The target is thymidylate kinase from Candidatus Tectomicrobia.

Target sequence: MTPPRHHLSRGEFIVFEGIDGVGKTTQVDLLAQRLQQAGYEVVCLKEPTEGVWGQKLRQLAREGRHTVAPATELAWFLEDRREDVTQNIQPALARGQIVLLDRYYFSTMAYQGALHFDPEDIRRRNEAFAPPPDLLLLLEIPVTQSLARVQQRGVPSAFERRDYLERVASAFAAMQFPYLRRIDAAGPVQEVHCQIWQAVHALLTMGPEAAPEDTVS

Starting nanobody, numbered sequentially along the chain: QVQLQESGGGLVQAGGSLRLSCAVSGSTFGIRIIGWYRQAPGKQREFVASIDPDGGTNYRDSVKGRFTISRDNAKNTVYLQMNSLKPEDTAVYYCNALRPLKGDPTGVESYWGQGTQVTVSS

In silico complex, binder last:
């Protein structure tokens, strides 16, 4: 049986954000599957890309020597993102596709803001060329739960990063955007998915959701 | 590459004071946050204090008012002044430095010193 097709005049741009170990990958996969089963065309993207700037960044990550200033590295991330927007994101949106992006410039704002870069400067430089999303899904869990999940993957130094991750979580907690939805990601995978689906469904069918009590459960 | 060398540890009586130093050398380019952690026998390593690039400081609640972190940029050295020491402060104290990015927009690298023993006798 072929699911019904949905043709959007303009695609929807959905970004997932959150600290390490929050479960973004699982939720991206679940949402993509559900949207595809509902007849939407879905594109899942990640940054850095596989392009020229993405390869330069991967080379830095492999090297043991740090000869590139952090400001220069940030500029390389901007160029990689400019390529992603031009070659992947905007064309997919123009085709009426739903774009699911795992991390965007909000990660850069939070993680580098935690290391005393100016998050507002980062935002302005990105928004000069990068479209804000239609929906920003910020998945939140306590840092202790995040560390426990990362530690299960065999990364012993993750616990030693607790102070840093608390700063990152605070930077995310301080964000305010009209398209931002905070998702309580501490609970079971299916309950997290349900919260995400409610936000996405409202985006796709009618705009801002009315008070939930207007509907009969 | 980045080397952190702690000094100033030793044996001290409860109520006494000690000043730890962390000398930062090597490829220090891009280091932003320097701090102190400690590890007592049989316990996990825990945060003690940190100093931000603009001089802002952060402390573990149990040391606030007793410990002071400071920085001498001319010497590339960070200090931890420890006053009113308690037997519970007995631990190996480690200097830590954080460097951003390294090809990852969420990236941070941690560098650690070898540690210096602080022993507080009752």
């Amino acid at each position: 049986m072929t699911p019904p097709r949905h043709h959007l005049s303009r695609g929807e741009f959905i970004v997932f954000e959150g600290i390490d170990g929050v479960g973004k990958t699982t939720q991206v996969d679940l949402l993509a599957q559900r949207l595809q089963q509902a007849g939407y065309e879905v594109v899942c993207l990640k940054e850095p890309t596989e392009g020229v700037w993405g390869q330069k960044l991967r080379q830095l990550a492999r090297e043991g020597r740090h000869t590139v200033a952090p400001a220069t590295e940030l500029a390389w991330f901007l160029e990689d993102r400019r390529e992603d927007v031009t070659q992947n994101i905007q064309p997919a949106l123009a085709r009426g596709q739903i774009v699911l992006l795992d991390r965007y410039y909000f990660s850069t704002m939070a993680y580098q803001g935690a290391l005393h870069f100016d998050p507002e400067d980062i935002r302005r430089r990105n928004e000069a060329f990068a479209p804000p999303p239609d929906l920003l899904l910020l998945l939140e869990i306590p840092v202790t739960q995040s560390l426990a999940r990362v530690q299960q993957r065999g990364v012993p130094s993750a616990f030693e990063r607790r102070d840093y991750l608390e700063r990152v979580a605070s930077a995310f907690a301080a964000m305010q955007f009209p398209y931002l939805r905070r998702i309580d990601a501490a609970g079971p995978v299916q309950e997290v998915h349900c919260q995400i689906w409610q936000a996405v469904h409202a985006l796709l069918t009618m705009g801002p959701e009315a008070a939930p009590e207007d509907t009969v459960s | 590459q980045v080397q952190l060398q702690e000094s100033g540890g030793g044996l001290v009586q409860a109520g006494g004071s000690l000043r730890l130093s962390c000398a930062v050398s090597g490829s220090t380019f891009g280091i932003r946050i320097i701090g102190w952690y400690r590890q007592a026998p049989g316990k996990q390593r825990e945060f003690v204090a940190s100093i931000d690039p603009d001089g802002g400081t952060n402390y573990r609640d149990s040391v606030k008012g007793r410990f002071t972190i400071s920085r001498d940029n001319a010497k590339n050295t960070v200090y931890l002044q420890m006053n009113s020491l308690k037997p519970e402060d007995t631990a190996v104290y480690y200097c830590n430095a954080l460097r951003p990015l390294k090809g990852d927009p969420t990236g941070v690298e941690s560098y650690w010193g070898q540690g210096t023993q602080v022993t507080v006798s009752s």

All structures and outcomes here are computed from models of the binding interface, not measured.

The first trial examines Arg32Leu and Asn58Gln in the binder, and predicted binding stays about the same. Leu32 in CDR1 loses arginine's hydrogen bonds to the backbone of target Leu115 and His116, while Gln58 in CDR2 comes to rest against His116. The binder also adopts a different pose, so this says little about whether the original pose needs Arg32. Neither change is kept.

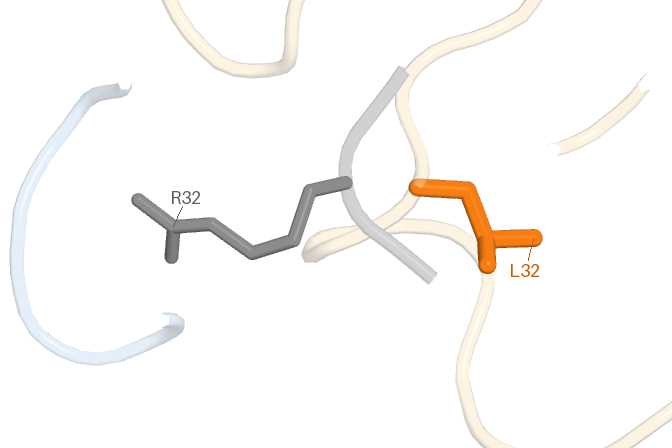
Arg32Leu, with the old binder laid onto the new pose, the old side chain gray and the new one orange; target residues, elsewhere blue, are too distant to draw. Throughout, dashed lines are the polar contacts of just the one model drawn; a bond that most other predictions lack is treated as absent in the text.

Binding by the Arg99Phe and Asp104Tyr variant is predicted to trail far behind that of the starting design. The binder can no longer be placed reliably. Phenylalanine cannot reproduce Arg99's hydrogen bond to target His66, and tyrosine adds bulk where Asp104 only grazes target Phe77. Either CDR3 change could be responsible, and both are dropped.

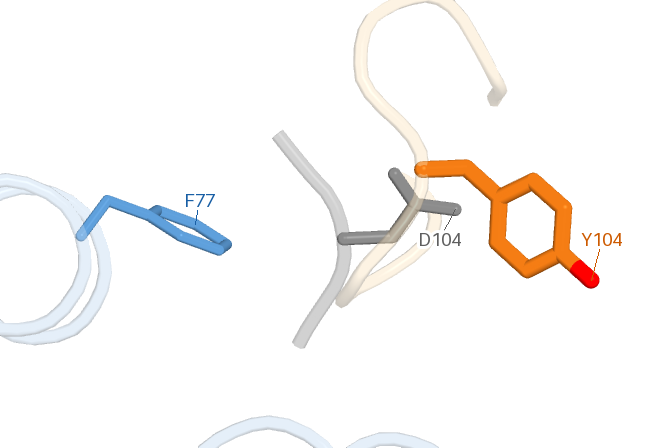
Asp104Tyr, laid onto the earlier pose, with target Phe77.

Introducing Leu101Arg and Ser110Leu into the binder increases its predicted affinity. Ser110 has no stable partner, whereas Leu110 lies against target Glu160 and Arg161, plausibly using the hydrocarbon portions of their side chains. Arg101 gives up leucine's contacts with target Pro70, Glu73, Leu74, Phe77 and Gln112, and sits near the like-charged Arg161, so its own contacts do not explain the gain.

Elsewhere, binder Phe29 gains contact with target His66 and Thr67, and binder Tyr37 replaces Phe47 against target Asp163. Neither change can be credited alone, and the pair is carried forward in the best design so far.

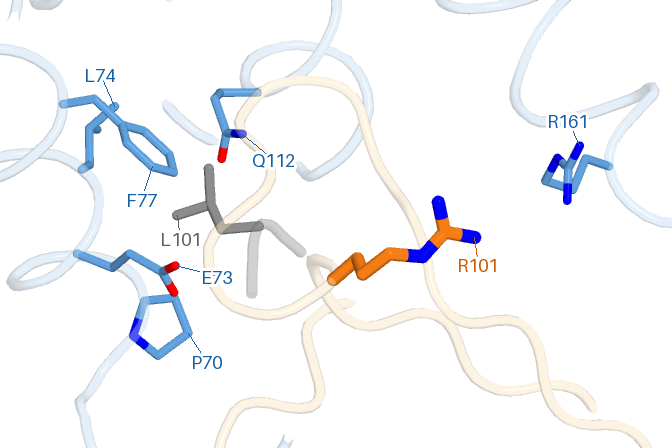
Leu101Arg with target Pro70, Glu73, Leu74, Phe77, Gln112 and Arg161.

The next trial pairs Arg99Ala with Val108Pro, and the prediction is much weaker binding. Alanine removes the hydrogen bond to target His66, while proline restricts the backbone where Val108 meets target Arg161 and Tyr164. No dependable pose emerges, and the pair is discarded.

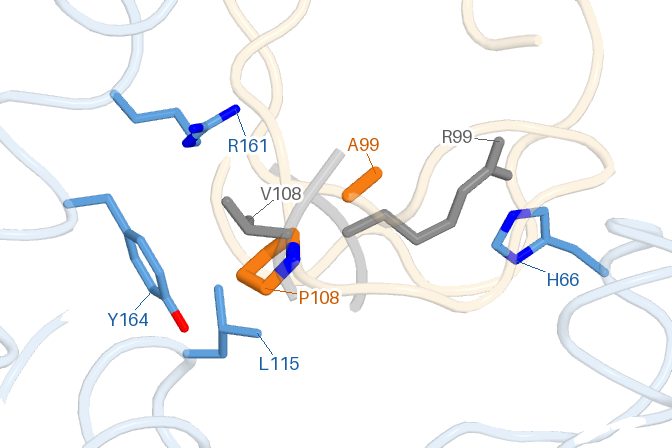
Val108Pro and Arg99Ala, laid onto the earlier pose, with target His66, Leu115, Arg161 and Tyr164.

Predicted binding by the Phe29Trp and Thr106Tyr variant falls far short of the best design so far. Phe29 lies along the target stretch from His66 to Ala69, and Thr106 fits against target Arg103 and Tyr111. Both replacements are larger, so crowding may explain why the pose becomes uncertain. Neither is retained.

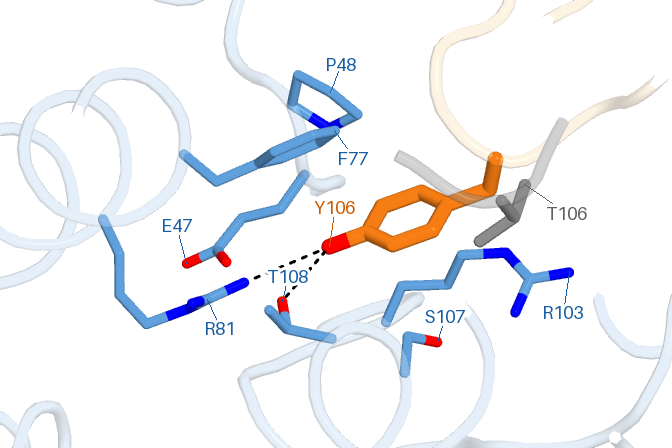
Thr106Tyr with target residues including Pro48, Phe77, Arg103 and Ser107.

Introducing Leu98Met and Lys102Leu raises the computed affinity. Met98 preserves the contacts with target Leu115 and Tyr164. Leu102 surrenders lysine's salt bridge to target Glu73 and its hydrogen bond to the backbone of target Val68, but still touches target Leu60 and His66 and adds Gly64 and Arg65. A nonpolar fit against this loop may offset the lost polar bonds, although Met98 could also contribute. Both changes join the best design so far.

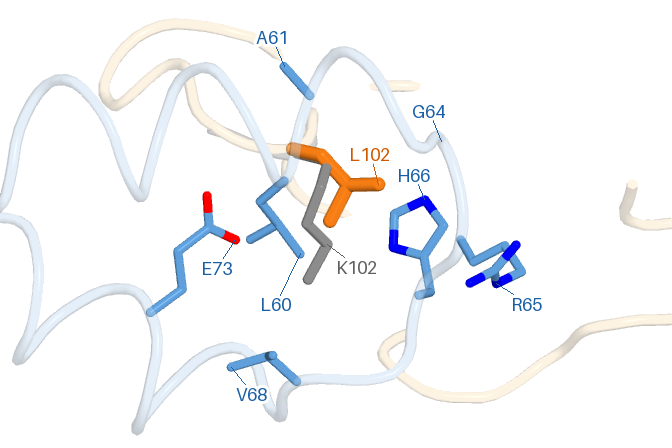
Lys102Leu with target residues including Leu60, Gly64, Arg65, His66 and Glu73.

For Phe29Gly with Gly103Ile, the prediction is a large loss of binding. Glycine removes the ring that covers target Thr67, Val68 and Ala69. Isoleucine adds a branched side chain where the binder's backbone hydrogen bonds to target Glu73, possibly obstructing that close approach. The pose is unresolved, and the changes are set aside.

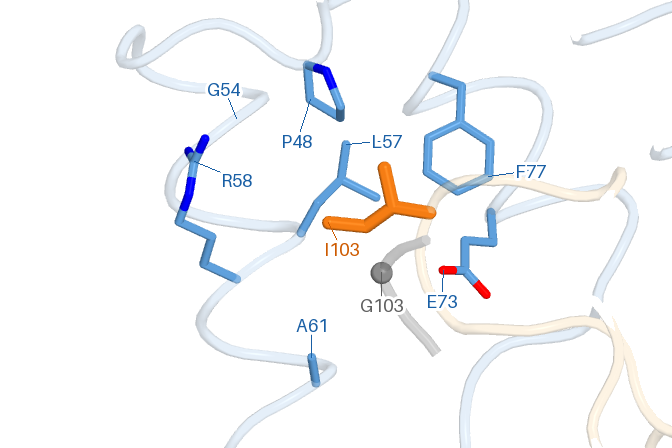
Gly103Ile, laid onto the earlier pose, with target residues including Leu57, Ala61, Glu73 and Phe77.

Binding by the Ile33His and Leu102Phe variant is expected to be far weaker than that of the best design so far. His33 gains a hydrogen bond to target His116 but loses contact with Leu115. Phe102 leaves leucine's site for target Pro70, Glu73, Leu74, Gln112 and Phe117. The pose shifts, and binder Phe29 loses its hold on the target loop. The new contacts apparently do not repay these losses, and the variant is dropped.

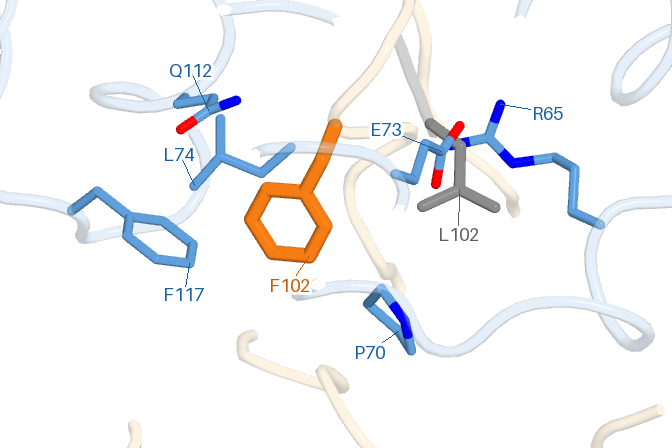
Leu102Phe, with the old binder laid onto the new pose, among target residues including Pro70, Leu74 and Phe117.

Introducing Ile33Leu and Leu102Thr lowers the modelled affinity. Leu33 maintains the contacts with target Leu115 and His116. Thr102 hydrogen bonds to target Glu73 and still touches Gly64, but no longer reaches Leu60, Arg65 or His66. This suggests that covering the loop matters more than a polar bond to Glu73, though the change at 102 is not isolated. Ile33 and Leu102 stay.

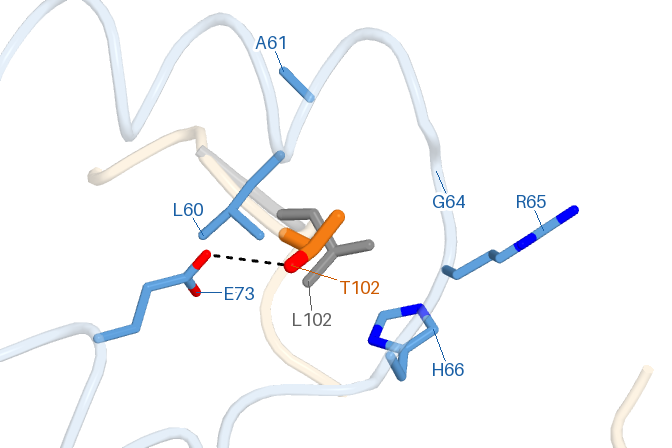
Leu102Thr with target Leu60, Ala61, Gly64, Arg65, His66 and Glu73.

Another trial combines Asp52Gln with Arg99Thr, and predicted binding drops sharply. The hydrogen bonds from Asp52 to target His116 and from Arg99 to target His66 disappear. The binder takes a different pose, in which Gln52 bonds to the backbone of target Pro178, Tyr179 and Leu180, and Thr99 has no lasting partner. The histidine contacts may therefore help locate the binder. Neither change is adopted.

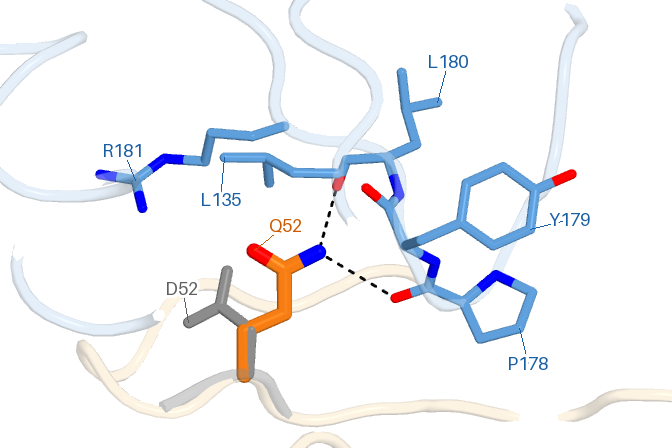
Asp52Gln, with the old binder laid onto the new pose, near target Pro178, Tyr179 and Leu180.

Computed binding by the Asp52Tyr and Leu102Tyr variant lags far behind the best design so far. Large rings replace both the small acid beside target His116 and the leucine beside target Leu60 and His66. Either may fit poorly, but without a trustworthy pose the cause remains open. The pair is rejected.

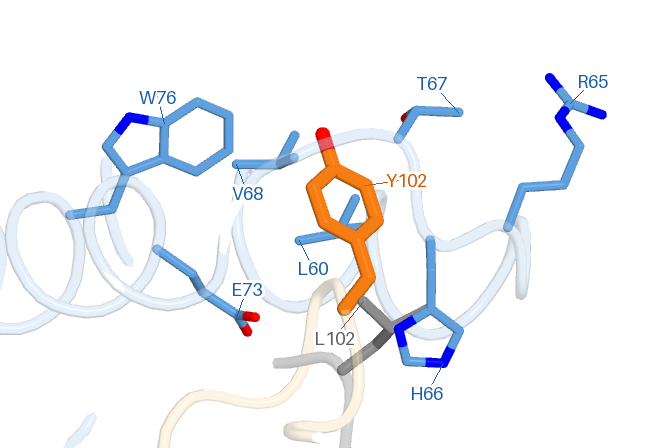
Leu102Tyr, laid onto the earlier pose, with target residues including Leu60, His66, Glu73 and Trp76.

Introducing Ser50Gly and Asp104Asn greatly decreases the predicted affinity and leaves the pose uncertain. Ser50 only brushes target Arg167, as Asp104 does target Glu73 and Phe77, so direct contacts do not explain the result. An effect on loop shape or charge is possible. Both original residues remain.

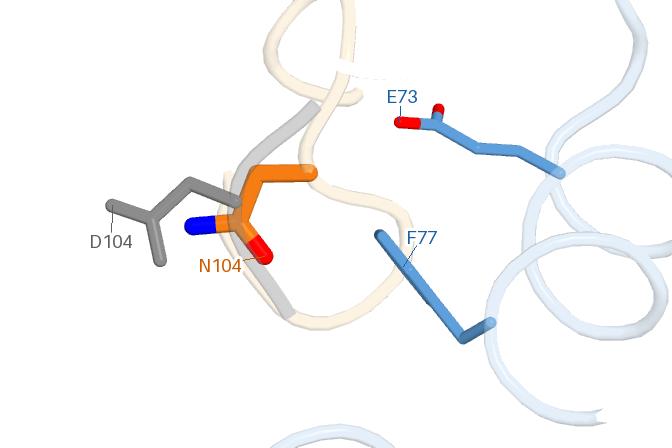
Asp104Asn, laid onto the earlier pose, with target Glu73 and Phe77.

With Arg32Tyr and Pro105Val, the prediction is a steep fall in binding. Arg32 hydrogen bonds to the backbone of target Leu115 and His116, which tyrosine is unlikely to mimic. Pro105 nestles against target Pro48 and Phe77, and its ring may orient the binder's backbone for a hydrogen bond to target Gln112. The variant has no well-defined pose and is not kept.

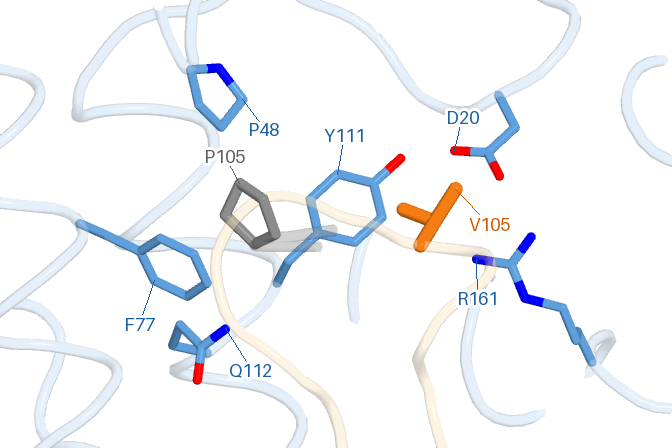
Pro105Val, laid onto the earlier pose, with target residues including Pro48, Phe77 and Gln112.

Binding by the Leu102Tyr and Asp104Met variant is predicted to fall far below that of the best design so far. With no reliable placement, its contacts are unknown. Every variant with an aromatic residue at 102 fares poorly, but so does every variant lacking Asp104, so the loss cannot be assigned to either. Both changes are dropped.

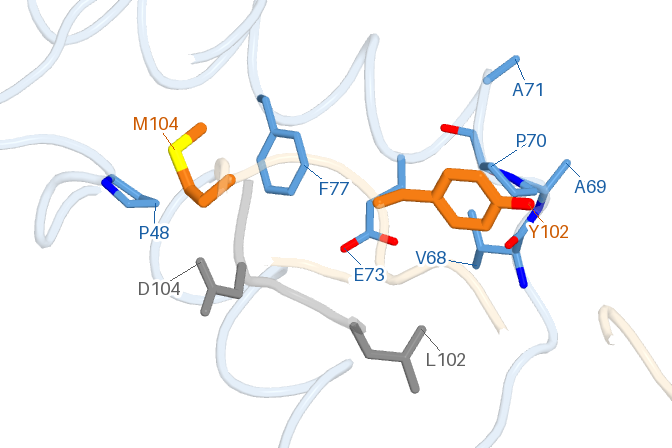
Leu102Tyr and Asp104Met, laid onto the earlier pose, with target residues including Val68, Pro70, Glu73 and Phe77.

Introducing Arg32Ser and Ser50Ile sharply reduces the expected affinity. Serine is probably too short to reach the backbone of target Leu115 and His116, while isoleucine adds nonpolar bulk near target Arg167. The binder's position becomes doubtful, and neither change is carried forward.

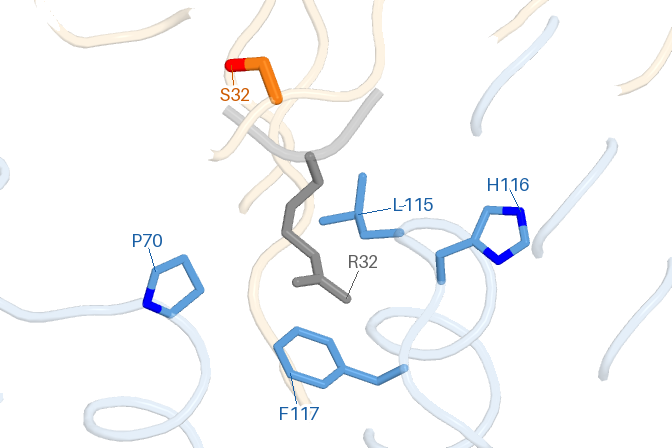
Arg32Ser, laid onto the earlier pose, with target Pro70, Leu115, His116 and Phe117.

A trial of Phe29Val with Asp52Asn gives a prediction of much poorer binding. Valine offers less surface to target Thr67, Val68 and Ala69, and asparagine keeps aspartate's size but removes its charge beside target His116. Either could account for the lack of a settled pose, and the pair is discarded.

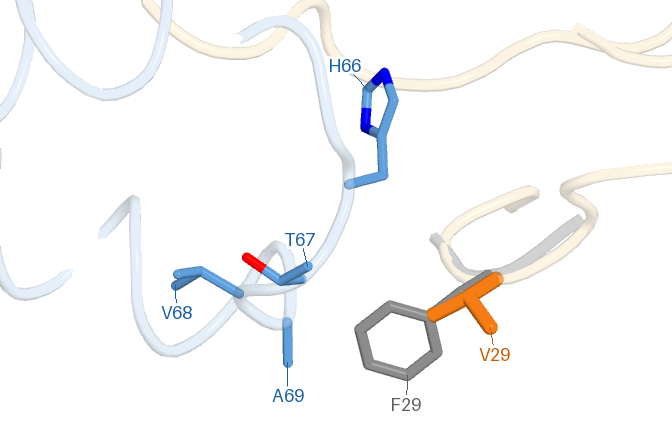
Phe29Val, laid onto the earlier pose, with target His66, Thr67, Val68 and Ala69.

The best design overall carries Leu98Met, Leu101Arg, Lys102Leu and Ser110Leu. It is predicted to bind far better than the starting nanobody, and its interface is modelled with confidence.

Final sequence: QVQLQESGGGLVQAGGSLRLSCAVSGSTFGIRIIGWYRQAPGKQREFVASIDPDGGTNYRDSVKGRFTISRDNAKNTVYLQMNSLKPEDTAVYYCNAMRPRLGDPTGVELYWGQGTQVTVSS

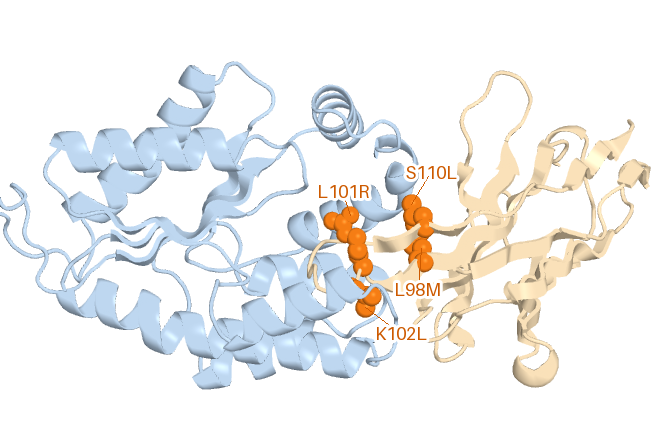
The final complex, with the target pale blue, the binder pale orange and the side chains that differ from the start as orange spheres.

Against this target, the predictions favor a CDR3 with nonpolar, nonaromatic side chains: Met98 against target Leu115 and Tyr164, Leu102 against target Leu60 and the loop from Gly64 to His66, and Val108 and Leu110 beside target Arg161. They also favor keeping the binder's compact Gly103, Asp104, Pro105 and Thr106 segment, whose backbone bonds to target Glu73 and Gln112. Arg101 accompanies a gain but has no evident role of its own.

Around this core, the preferred binder lays the Phe29 ring along target Thr67 to Ala69 and Ile33 against target Leu115. It supplies hydrogen bonds from Arg99 to target His66, from Asp52 to target His116, and from Arg32 to the neighbouring target backbone. The predictions argue against aromatic residues or threonine at 102, added bulk at 103 or 106, proline at 108, and replacing Phe29, Ser50, Asp52, Arg99 or Asp104. Because every change is tested with a partner, these preferences for individual positions remain inferences.